The target is a bacterial peptidyl-prolyl cis-trans isomerase, an enzyme that speeds rotation of the peptide bond preceding proline. Its binding site is an aromatic pocket bordered by strands, helices and loops.

Target sequence: MPREVADDDYIQLSDGLKYYDFEIGTGDPVKNGDLVTVHYHGWLTDNTLFDSSHLRNSPFSFQIGNGRVIEGWELGILGMRSGGQRQLAIPPDLAYGNRGQGRIPPNATPIFEVTLLSID

Starting nanobody (VHH): QVQLQESGGGLVQSGGSLRLSCAASRNILILSFVGWYRQAPGNQRELVASISADGYTVYVDSVKGRFTISRDIAENTVYLQMNSLNPEDTAVYYCKGEKITPRSPEDYWGKGTQVTVSS

Numbering is sequential along each chain, not by an antibody scheme. All structures and binding effects here are predicted by a model, and none has been measured. Each variant is built on and compared with the template, the best design so far.

## Variant 1: K96S

K96S, in CDR3, reduces predicted binding. Lys96 only grazes target Gly102, yet with serine the model finds no reliable binding arrangement. So faint a contact does not explain the loss.

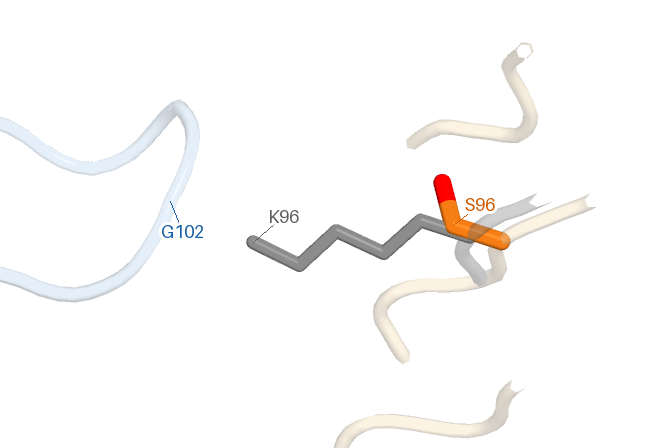
K96S near target Gly102, with the old side chain gray, the new one orange and target residues blue. Only one of the repeated predictions is pictured each time, with dashes for its possible hydrogen bonds; the discussion ignores those that don't recur across predictions.

## Variant 2: E98W/R103Q

The CDR3 pair E98W/R103Q is less likely to bind, by the model, and its placement is uncertain. Glu98 lies against target Gly102 and Arg103, hydrogen bonding to the latter's backbone. Losing that bond may outweigh any relief from removing the binder's positive charge near target Arg68.

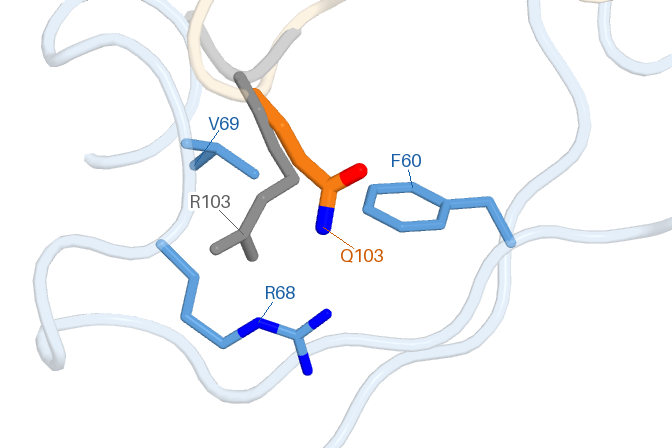
R103Q with target Phe60, Arg68 and Val69.

## Variant 3: P102I

P102I is expected to reduce affinity. Pro102 of CDR3 nestles among target Tyr40, Phe60, Val69 and Trp73, with a backbone hydrogen bond to Ile70. Isoleucine yields no dependable complex, suggesting that the compact ring matters beyond its hydrophobicity.

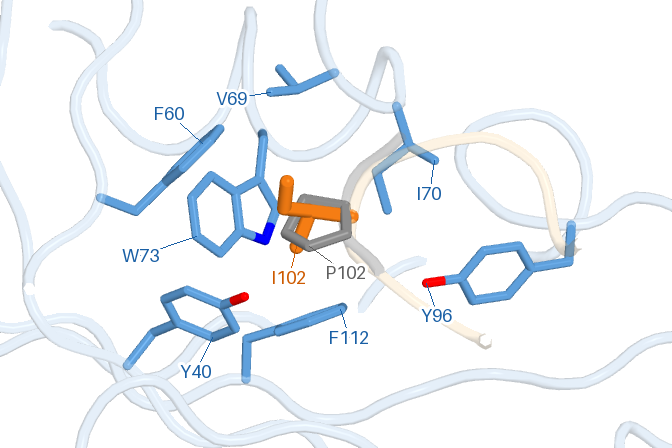
P102I with target Tyr40, Phe60, Ile70 and Trp73.

## Variant 4: S52E

Predicted binding is reduced by S52E in CDR2. Ser52 only brushes target Thr48 and Leu49, but the variant cannot be placed reliably, perhaps because a longer, charged side chain lacks room. The starting design remains the template.

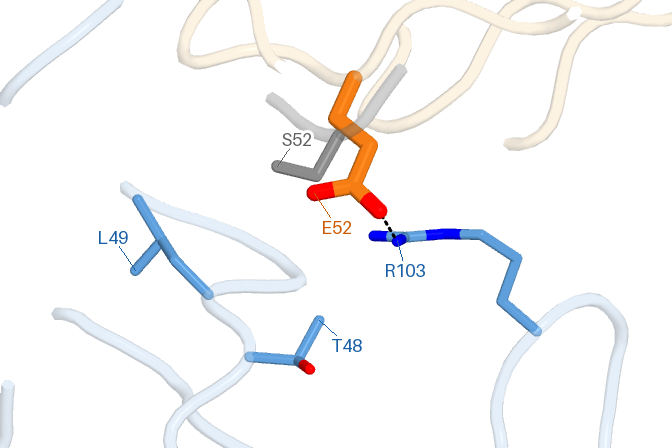
S52E with target Thr48, Leu49 and Arg103.

## Variant 5: T101D/P105N

T101D/P105N, in CDR3, improves predicted binding and becomes the template. Asp101 keeps the backbone hydrogen bond to target Tyr96. Pro105 rests against target Tyr96 and Gln101, whereas asparagine hardly reaches Tyr96. These contacts do not explain the gain, and neither edit can be credited alone.

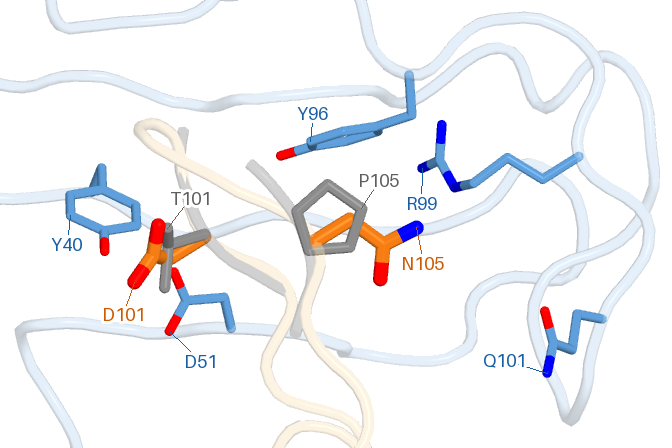
T101D/P105N with target Asp51, Tyr96 and Gln101.

## Variant 6: S32Y/D101N

With S32Y/D101N, predicted binding is greatly reduced and no convincing complex forms. Ser32 in CDR1 sits against target Phe50 and hydrogen bonds to its backbone, a close fit that tyrosine may disrupt. Binder residue 101 bonds through its backbone, though that edit could also contribute.

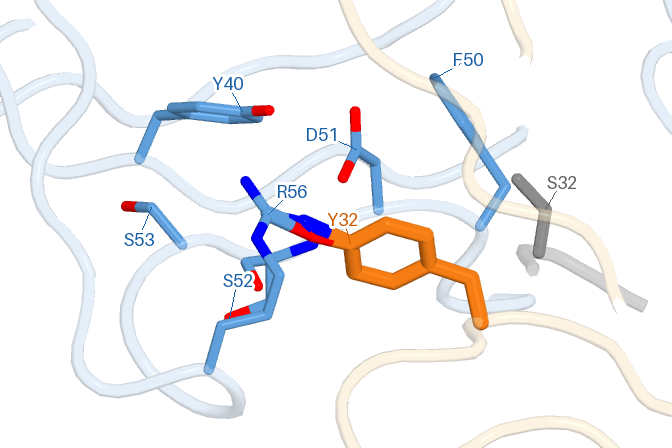
S32Y with target Phe50, Asp51 and Arg56.

## Variant 7: I30W/R103M

By the model, I30W/R103M is far less likely to bind. In this template, Ile30 of CDR1 contacts target Arg56, while binder Arg103 lies on target Phe60 and hydrogen bonds to the Ser61 backbone. The variant has no trustworthy placement, possibly because tryptophan crowds the interface or methionine cannot supply that bond.

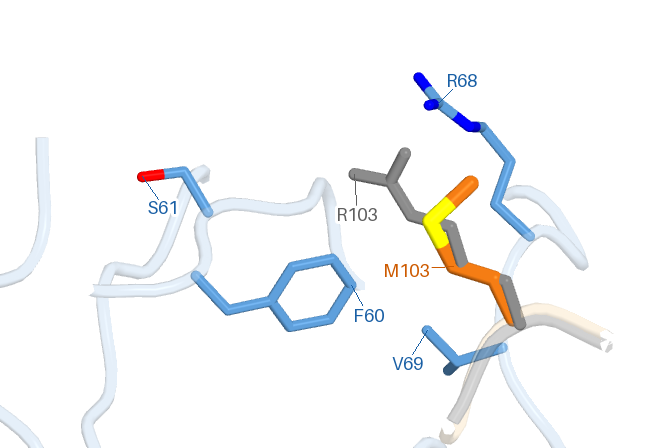
R103M with target Phe60, Ser61 and Arg68.

## Variant 8: L29K/D101T

L29K/D101T is expected to enhance affinity and is carried forward. Lys29 in CDR1, like leucine, only skims target Leu55 and Arg56. The restored Thr101 keeps its bond to target Tyr96 and now meets Asp51, plausibly suiting that acidic neighbor better than aspartate does, although the edits are not separated. Among other shifts, binder Pro102 trades contact with target Phe60 and Val69 for Phe112.

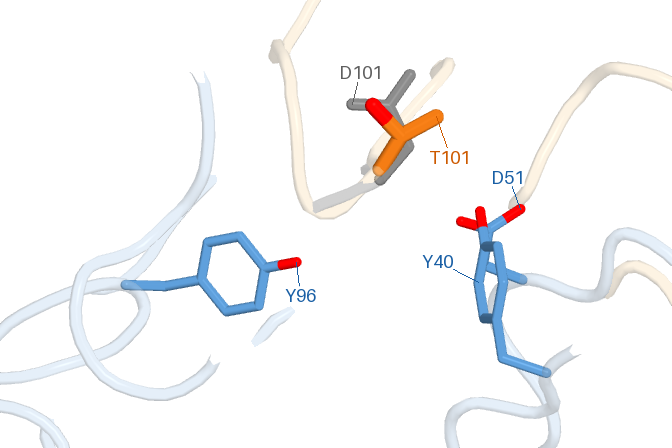
D101T with target Tyr40, Asp51 and Tyr96.

## Variant 9: E98H/P102Y

E98H/P102Y sharply reduces predicted binding, leaving the complex ill defined. The binder gives up both the glutamate that bonds to the target Arg103 backbone and the proline in the pocket. Either could be responsible, since earlier variants altering each position also fare poorly.

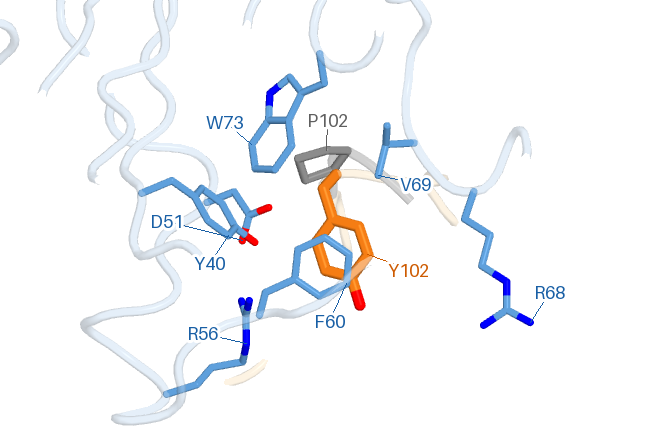
P102Y with target Tyr40, Phe60, Val69 and Trp73.

## Variant 10: I30Y/I100T

A large drop in affinity is expected for I30Y/I100T, which the model cannot position with confidence. Ile100 in CDR3 fits against target Phe50, Tyr96, Gln101 and Ile104, a largely hydrophobic patch that probably disfavors polar threonine. The new tyrosine may also sit badly beside target Arg56.

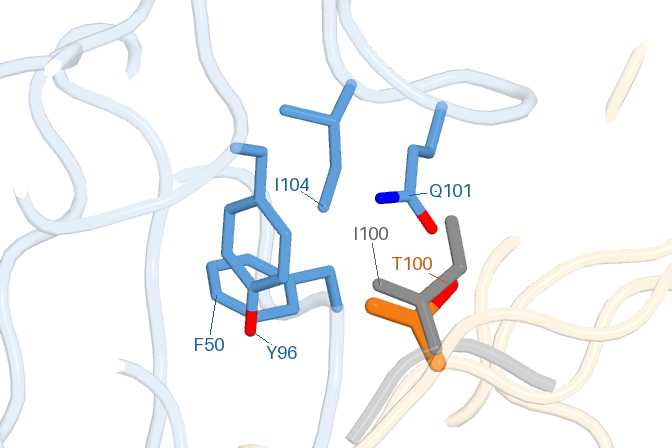
I100T with target Phe50, Tyr96, Gln101 and Ile104.

## Variant 11: S32D/R103N

S32D/R103N is much less likely to bind, by the model, and gives no credible arrangement. Both replaced residues hydrogen bond to target backbone, at Phe50 and Ser61 respectively. Aspartate may bury a charge, while asparagine may be too short to stand in for arginine.

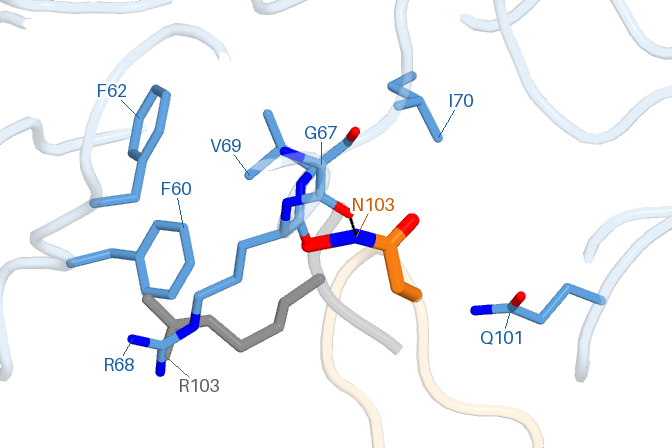
R103N with target Phe60, Phe62 and Arg68.

## Variant 12: A53L

Predicted binding is improved by A53L in CDR2, which joins the template. Alanine scarcely reaches target Leu49, Phe50 and Leu55, whereas leucine presses against these and Asp51, apparently filling spare, mostly hydrophobic space. Binder Asp54 also gains a hydrogen bond to the target Leu49 backbone.

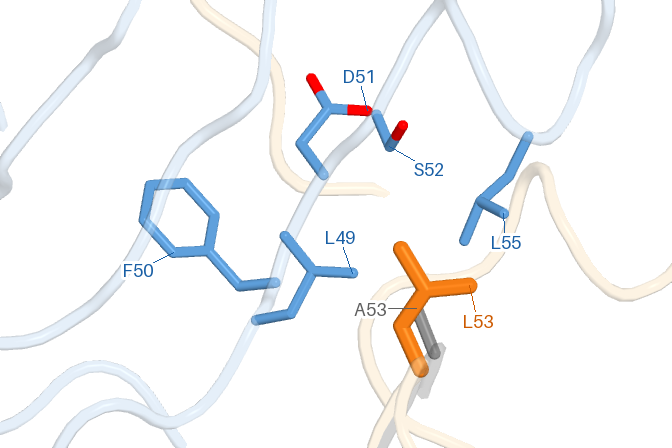
A53L with target Leu49, Phe50, Asp51 and Leu55.

## Variant 13: P102S

P102S is expected to reduce affinity greatly. Serine retains the backbone bond to target Ile70 and contact with Trp73, but loses Tyr40 and Phe112. Binder Arg103 also loses its bond to target Ser61. Proline's ring thus seems both to fill the pocket and to position its neighbor.

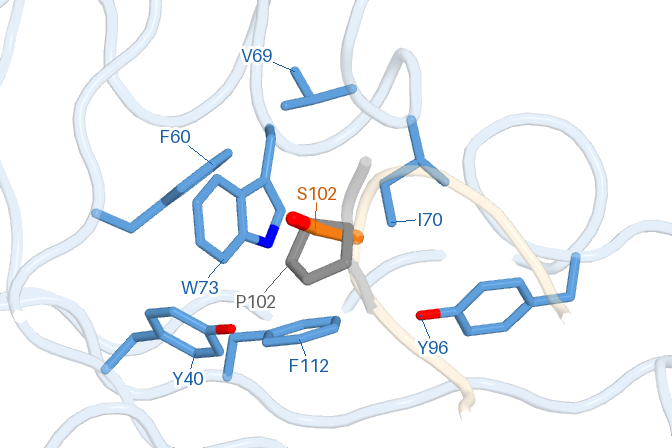
P102S with target Tyr40, Ile70, Trp73 and Phe112.

## Variant 14: L53I/I100V

L53I/I100V is more likely to bind, by the model, and becomes the template. Ile53 keeps contact with target Leu49, Phe50 and Leu55, and Val100 with target Phe50, Tyr96 and Ile104. Binder Pro102 regains target Val69, while other contacts lapse, including binder Asp54's hydrogen bond. A subtly better fit is plausible, but cannot be assigned to either edit.

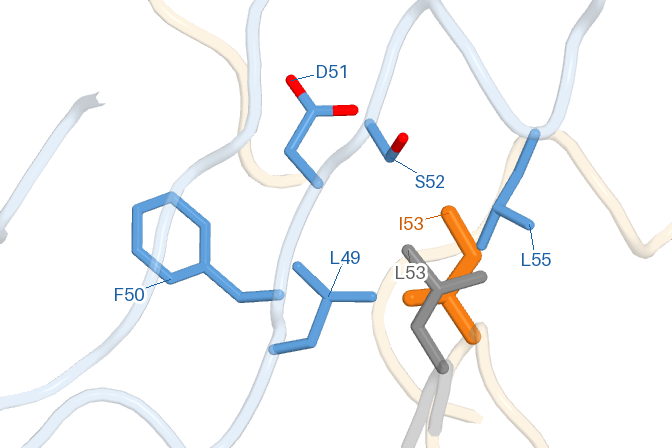
L53I with target Leu49, Phe50, Asp51 and Leu55.

## Variant 15: S52G

S52G improves predicted binding and is kept. Serine lightly touches target Leu49, and glycine makes no lasting contact, so direct interactions do not explain the gain. Given the glutamate result, CDR2 may benefit from less bulk or more backbone freedom here.

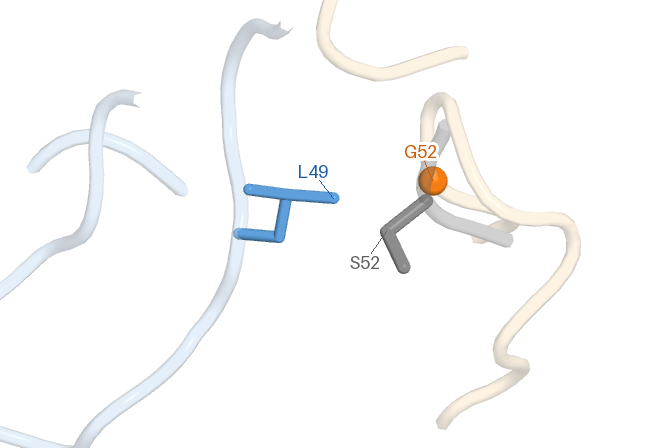
S52G with target Leu49.

## Variant 16: K96S/V100I

Predicted binding is strongly reduced with K96S/V100I. In this template Lys96 hydrogen bonds to the target Gln101 backbone, despite the like charge of nearby Arg99. Serine loses that bond, binder Tyr37 and Arg45 release target Gln101, and binder Glu98 loses a salt bridge to target Arg99. Ile100 retains valine's partners, which together with variant 1 makes K96S the likelier cause.

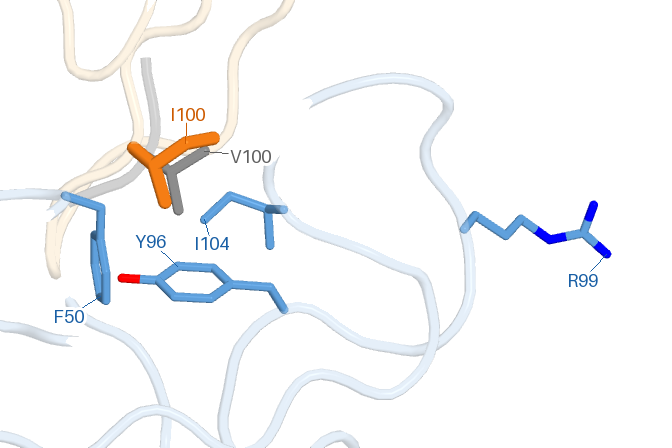
V100I with target Phe50, Tyr96, Arg99 and Ile104.

## Variant 17: R103Y/S104Y

R103Y/S104Y, in CDR3, is expected to reduce affinity substantially. Tyr103 still rests on target Phe60 but lacks the bond to Ser61, suggesting that packing alone cannot replace arginine. Binder Tyr104 makes no stable contact where serine grazes target Tyr96, and framework contacts with target Gln101 disappear. Either edit may contribute.

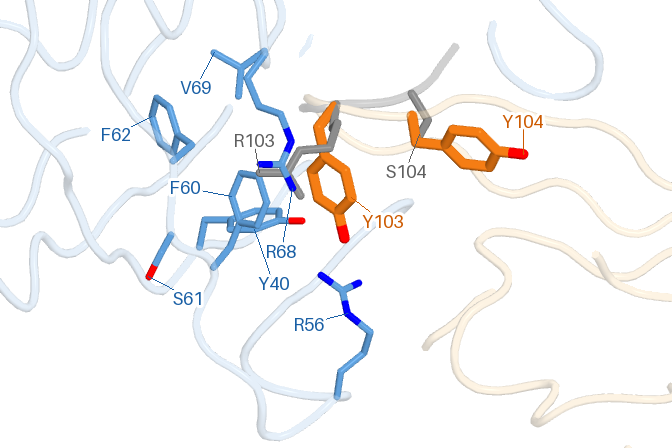
R103Y/S104Y with target Phe60, Ser61 and Arg68.

## What the predictions favor

The best design is variant 15, with far better predicted binding than the start. It carries L29K/S52G/A53I/I100V/P105N.

Final sequence: QVQLQESGGGLVQSGGSLRLSCAASRNIKILSFVGWYRQAPGNQRELVASIGIDGYTVYVDSVKGRFTISRDIAENTVYLQMNSLNPEDTAVYYCKGEKVTPRSNEDYWGKGTQVTVSS

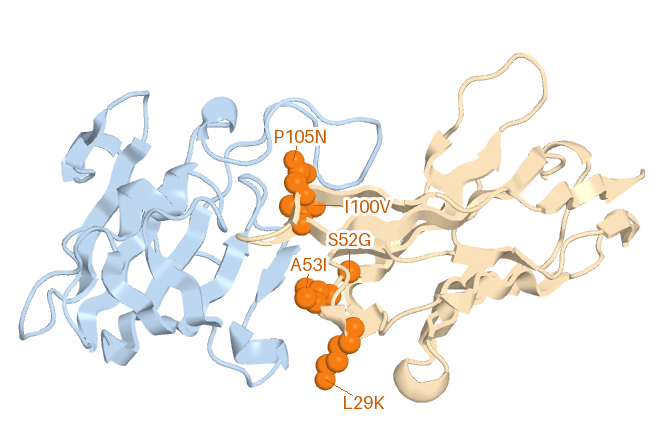
The final complex, with the target pale blue, the binder pale orange and side chains that differ from the start as orange spheres.

The predictions favor an interface led by CDR3, with Pro102 in the aromatic pocket, a compact hydrophobic residue at 100 and neutral threonine at 101 beside target Asp51. Around this core, binder Ser32, Lys96, Glu98 and Arg103 hydrogen bond to target backbone, while binder Glu98, Asn105 and Asp107 offer acidic or polar partners to target Arg99. In CDR2, the model prefers glycine at 52 and a branched hydrophobic side chain at 53, covering target Leu49, Phe50 and Leu55.

On the binder, the predictions argue against replacing Pro102, shortening Lys96 to serine or putting glutamate at 52. Every variant that changes Ser32, Glu98 or Arg103, or introduces a large aromatic residue, also fares worse, though that evidence comes only from paired edits.